Sequence changes in a nanobody designed against flagellar protein FliS

Target, FliS from Planctomycetota: MEPLKQYQRRKFDSGLTRIEILLKLYDRLIGDLEMCRDAQREKNDSLLVKHQLDTHKAMTAILSGLRPEENEIAFNIARLLHFIMQKIDQDDYEPAIKIANSIQSGFRQIADQAIEMEHNGEIEPLPMTDSYESVG

Starting nanobody (the binder), numbered sequentially along the chain: DVQLQESGGGLVQAGGSLRLSCAASGSISSLFMVGWWRQAPGKEREFVARIISGGSILLADSVKGRFTISIDSAENTLALQMNRLKPEDTAVYYCFAVKNNFYWGQGTQVTVSS

Predicted starting complex, target first:
Amino acid sequence: MEPLKQYQRRKFDSGLTRIEILLKLYDRLIGDLEMCRDAQREKNDSLLVKHQLDTHKAMTAILSGLRPEENEIAFNIARLLHFIMQKIDQDDYEPAIKIANSIQSGFRQIADQAIEMEHNGEIEPLPMTDSYESVG
Amino acid sequence: DVQLQESGGGLVQAGGSLRLSCAASGSISSLFMVGWWRQAPGKEREFVARIISGGSILLADSVKGRFTISIDSAENTLALQMNRLKPEDTAVYYCFAVKNNFYWGQGTQVTVSS
Repeated sequence: MEPLKQYQRRKFDSGLTRIEILLKLYDRLIGDLEMCRDAQREKNDSLLVKHQLDTHKAMTAILSGLRPEENEIAFNIARLLHFIMQKIDQDDYEPAIKIANSIQSGFRQIADQAIEMEHNGEIEPLPMTDSYESVG
Repeated sequence: DVQLQESGGGLVQAGGSLRLSCAASGSISSLFMVGWWRQAPGKEREFVARIISGGSILLADSVKGRFTISIDSAENTLALQMNRLKPEDTAVYYCFAVKNNFYWGQGTQVTVSS
């Protein structure tokens, strides 16, 4: 049994990777922001407040994983997340949604490149224990 | 780890006023959101008012023009001024806050007699 074959099987059998977890957190944030926008348009105040709470939870989860003092990319992402918080405070969800999508698209492109390089044998597959705190 | 305690509930005649207060164990200014929900007998909990960290205020349509929400930073309290009260405002009023989690007070009864 060849080591590379076993390693690739372990990769496919493992749960979510660190980058996949981060992408799911941005999916949640974007969805919550869209629900805020929709609830505001429908003038459903109770639903808006519930979605604002969920948005805050998603933002807090993402921010807790950043190390802005250690990484210029993480610092710039934290600044963009702060801008999203300002737009939430202003009840202005469209700019927040656009920025959140841009951040997620950047991470998705990185994830796709890592998978492609791994498939081509250019790098070792991602370890299960990598911290996403170094991904800005 | 945020403890909330409501006060100021009671019985009042229709057209009257009450002021609810909510004391917090930590700094209210450090919270993402603070506000009030209410629950009338046999009904679901209903949003009343909230302030978010940027200062934006949201009031339910049913209380606009009658209720005012504010923070007293010096006293570290959240307040709900309720004017021109109606029997339909009868409910248990809950103070609520968001920091790292959701926190609720135990509620204070407001009863508006006709």

All structures and outcomes here are computed predictions, plausible but untested by experiment.

1. N100S, in the binder's CDR3, is predicted to be harmful. N100 has no stable contact with the target, and the serine variant cannot be placed on FliS with confidence, so no particular lost interaction explains the result. The starting sequence remains the best design so far.

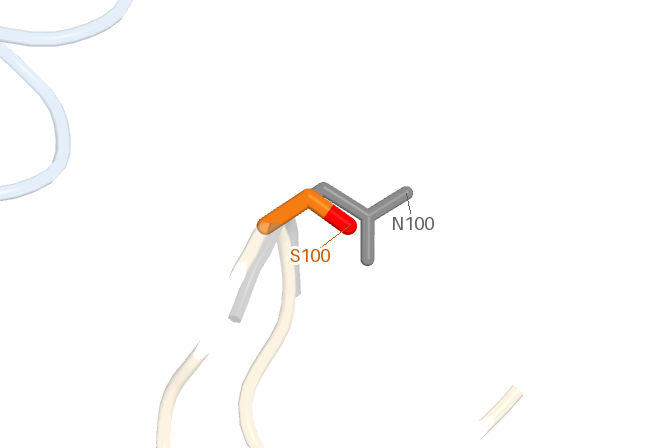
N100S, with the old side chain in gray and the new in orange; target residues, blue in these close-ups, are too distant to appear. Only one of the repeated predictions is pictured each time, with dashes for its possible hydrogen bonds; the description keeps to bonds found in a majority of the models.

2. V98G, also in CDR3, outperforms the starting design in silico by a wide margin and is carried forward. Valine rests against target L53 and H56, whereas glycine only grazes L53. Binder F32 gains packing against target Q52 and L53, and binder W37 reaches target S46. Binder D61 is no longer close to the like-charged target D45, although binder K99 loses a backbone hydrogen bond to target H56. Removing the branched side chain may let neighboring residues settle onto the target helix.

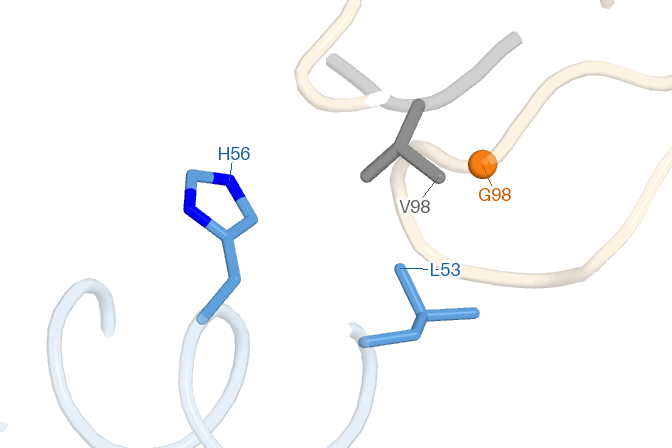
V98G with target L53 and H56.

3. G54N, in CDR2, is predicted to be harmless but brings no gain, so glycine stays. Asparagine turns a marginal contact with target D89 into a hydrogen bond. Binder D61, however, again approaches target D45, and this repulsion may offset the new bond.

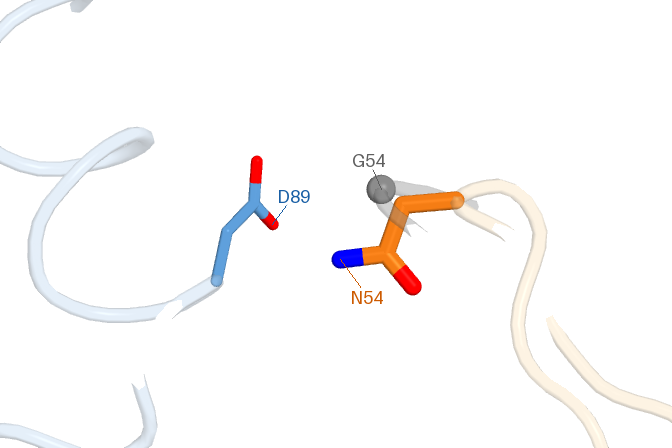
G54N with target D89.

4. N100G is expected to neither help nor hurt and is not kept. Asparagine only brushes target K57, and glycine is similarly distant from target L53, H56 and K57. The asparagine side chain appears to contribute little in this design.

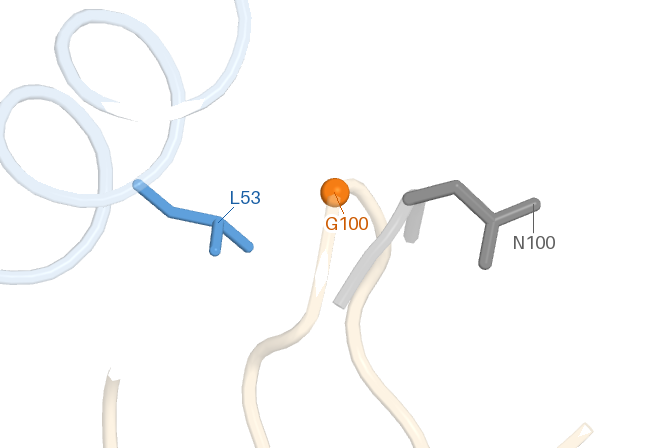
N100G with target L53.

5. N100R underperforms the best design so far in silico and is dropped. Both residues make only faint contact with target K57. Placing a positive charge near that lysine may be unfavorable, though the contacts show no direct repulsion.

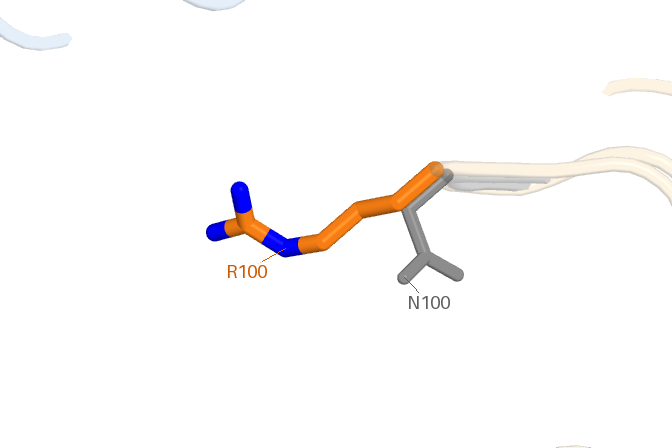
N100R, with no target residue near enough to draw.

6. For K99R, in CDR3, the predicted effect is neutral, and lysine is retained. Either residue merely skims target L53, H56 and K57. The change preserves a long, positively charged side chain and adds no interaction.

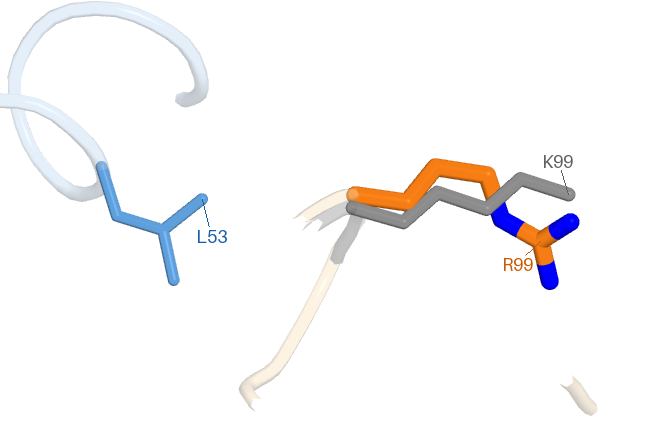
K99R with target L53.

7. N100E performs about as well in silico as the best design so far and is not adopted. The faint contact with target K57 becomes a hydrogen bond, but it involves the backbone. Although the charges are complementary, the glutamate forms no salt bridge with the lysine.

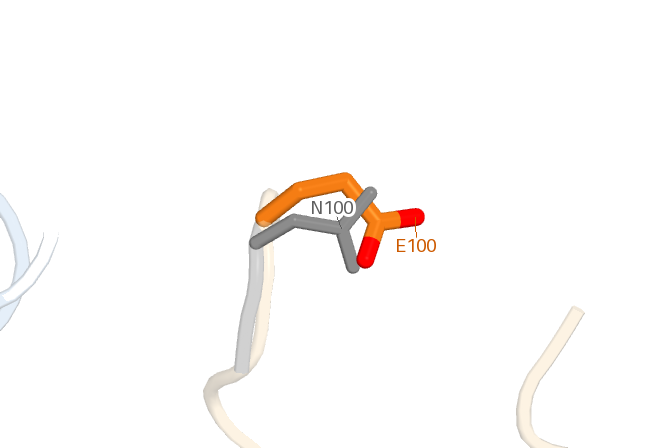
N100E, with no target residue in drawing range.

8. G98N is expected to hurt considerably, so glycine stays. Where glycine scarcely meets target L53, asparagine packs against it and hydrogen-bonds to target H56. Binder M33 also gains contact with that leucine. However, binder F32 loses its packing on target Q52, binder F102 loses target K50, and binder D61 nears target D45. Both valine and asparagine make more local contact than glycine yet fare much worse, suggesting that a side chain here disturbs the wider fit.

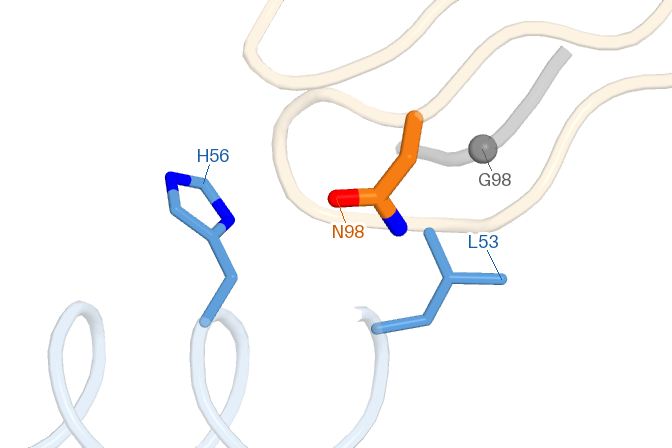
G98N with target L53 and H56.

9. F102D, in CDR3, is predicted to be helpful and joins V98G in the best design so far. Phenylalanine lies against target V49, K50 and L53; aspartate instead forms a salt bridge with target K57. Binder F32 gains packing on target M85, and binder M33 on target L53. An acid suits this lysine-bearing stretch of helix, and the gains apparently outweigh several costs: binder W37 leaves target S46, binder F96 leaves target V49, and binder D61 comes close to target D45.

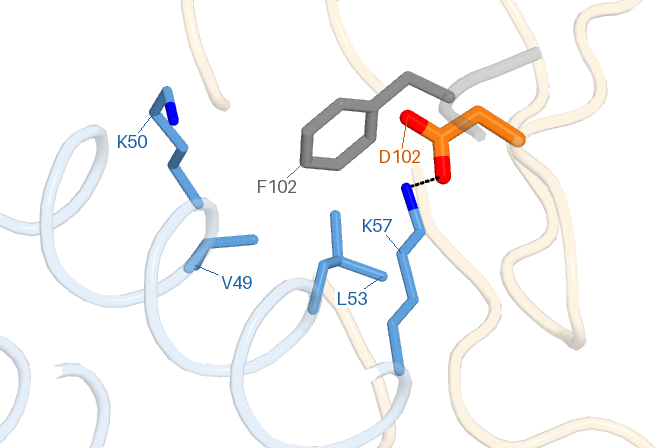
F102D with target V49, K50, L53 and K57.

10. I52L, in CDR2, outperforms the best design so far in silico and is retained. Isoleucine packs against target I88 and D89, while leucine keeps only the contact with D89. The contacts do not account for the improvement. One possibility is that leucine, which branches farther from the backbone, fits more comfortably here.

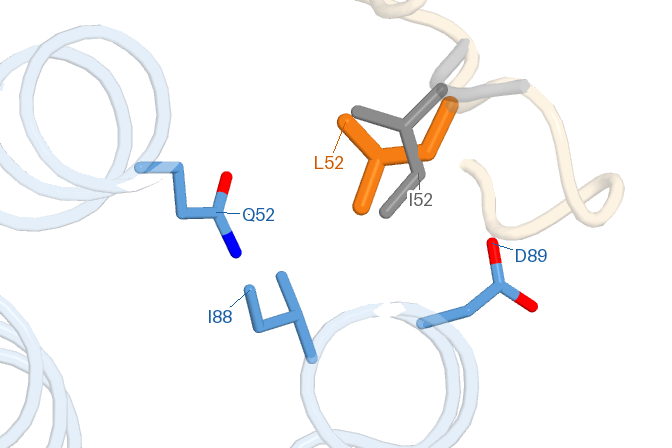
I52L with target Q52, I88 and D89.

11. L52M is expected to hurt, and leucine stays. Methionine adds target I88 to the existing contact with D89, and binder W37 gains packing on target K50, but binder G55 loses its backbone hydrogen bond to target D89. Isoleucine and methionine both reach I88 and both trail leucine, so side-chain shape may matter more than the extent of contact.

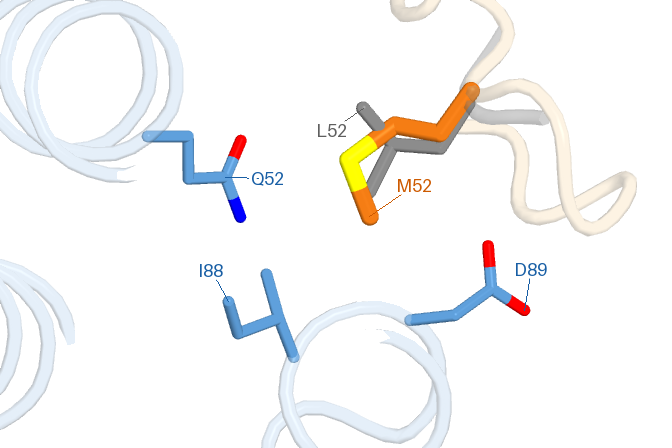
L52M with target Q52, I88 and D89.

12. M33Q, in CDR1, is predicted to be strongly harmful and is discarded. Methionine covers the hydrophobic target residues V49 and L53, whereas glutamine hydrogen-bonds to the backbone of V49. Binder G54, G55 and S56 all lose their backbone hydrogen bonds to target D89. New contacts do not compensate, including a salt bridge from binder R50 to target D91 and packing of binder W37 and L52 on target S46 and Q52, respectively. A polar amide probably suits this nonpolar patch poorly, and its effect seems to spread to CDR2.

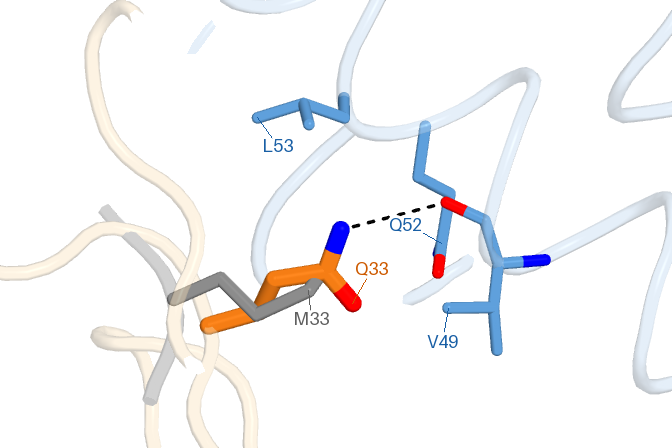
M33Q with target V49, Q52 and L53.

13. M33A underperforms in silico, though less severely than M33Q, and methionine is kept. Alanine loses the packing on target V49 and hardly reaches target L53. Binder R50 now rests against target V49 and binder W37 against target S46, without making up the loss. Together, the variants at this position suggest a need for both length and hydrophobicity.

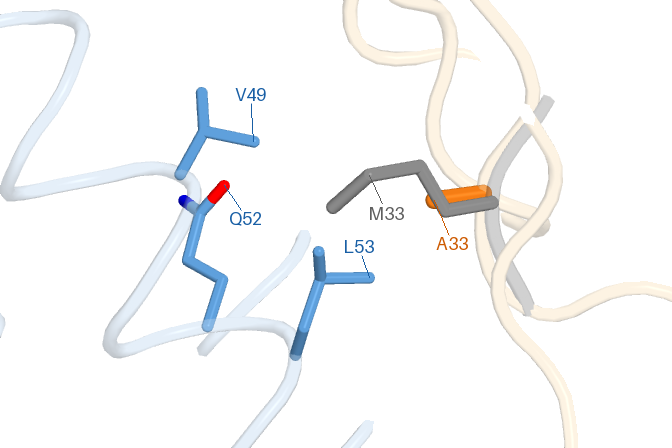
M33A with target V49, Q52 and L53.

14. N100S, now made alongside V98G, F102D and I52L, is predicted to be harmless, with no gain to carry forward. Asparagine lightly touches target K57 and T60, and serine only K57. The same change is unfavorable in the starting design, so its effect seems to depend on the surrounding sequence.

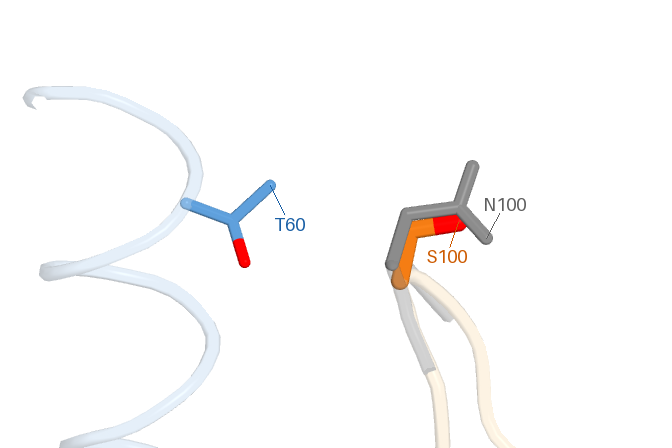
N100S with target T60.

15. L31F, in CDR1, is expected to make little difference and is not kept. Neither residue contacts the target consistently, so the aromatic ring adds nothing to the interface. Binder G55 loses its backbone hydrogen bond to target D89, which suggests that this bond alone is dispensable.

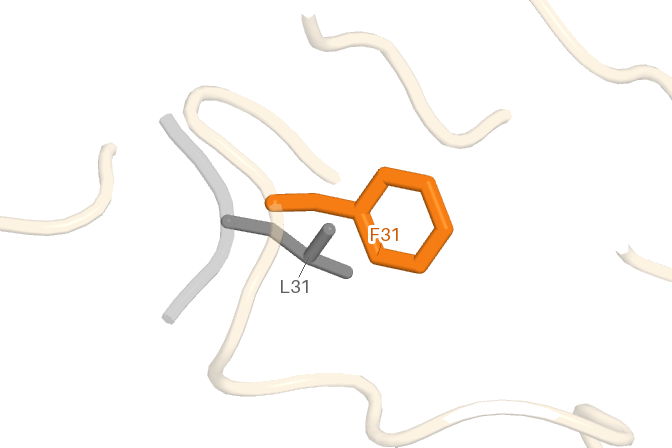
L31F, with no target residue close enough to show.

16. With L59K, in CDR2, the design performs much as before in silico, and leucine remains. Both residues sit at the fringe of target D45. Lysine could in principle pair with that aspartate, but no salt bridge forms.

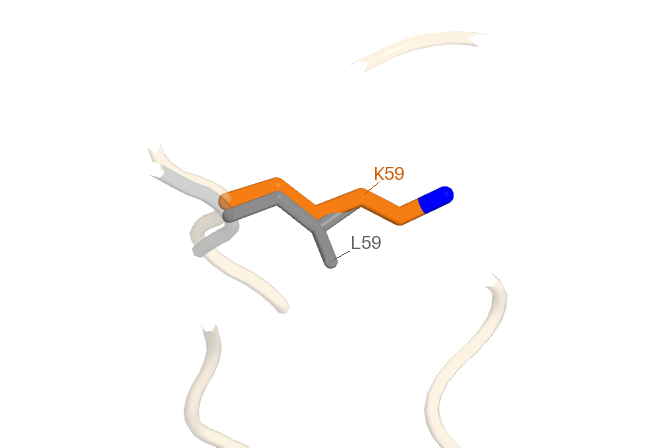
L59K, with no target residue near enough to appear.

The best design overall carries V98G, F102D and I52L. It far outperforms the starting nanobody in silico, and its interface is predicted with confidence.

Final sequence: DVQLQESGGGLVQAGGSLRLSCAASGSISSLFMVGWWRQAPGKEREFVARILSGGSILLADSVKGRFTISIDSAENTLALQMNRLKPEDTAVYYCFAGKNNDYWGQGTQVTVSS

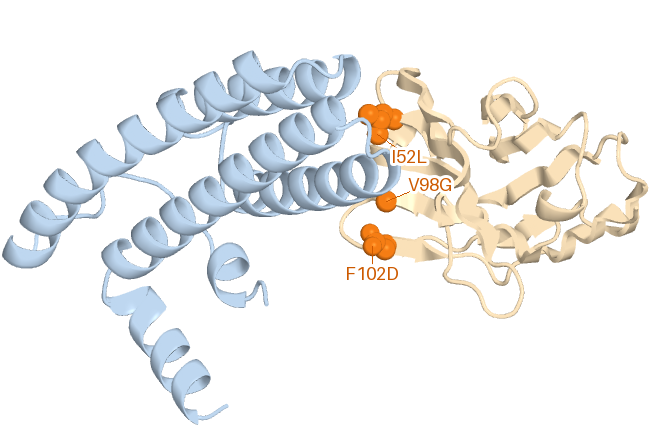
The final complex, with the target in pale blue, the binder in pale orange and side chains that differ from the start as orange spheres.

The predictions favor a binder that covers the helical patch around target V49 and L53 with hydrophobic side chains. Binder M33 spans both residues, W37 and F47 meet V49, and F32 and F96 meet L53, with F32 also lying against target Q52 and H56. Of these binder positions only 33 is varied, and it prefers long, nonpolar methionine to a small or polar residue. Nearby, glycine at binder position 98 gives the largest predicted gain, probably by leaving room for this packing.

Polar contacts surround the patch. An acidic residue at binder position 102 pairs with target K57, binder R50 hydrogen-bonds to target Q52, and binder K99 makes a backbone hydrogen bond to target H56. Target D89 is held by backbone hydrogen bonds from binder G54, G55 and S56, with leucine the preferred residue beside it at binder position 52. Binder F47 and L58 rest against target D45, whose closeness to binder D61 remains a possible liability.

The changes tried at binder positions 31, 54, 59, 99 and 100 offer no predicted gain. The predictions favor avoiding valine or asparagine at 98, glutamine or alanine at 33, methionine at 52 and arginine at 100, as well as added hydrogen bonds that come at the expense of the surrounding fit.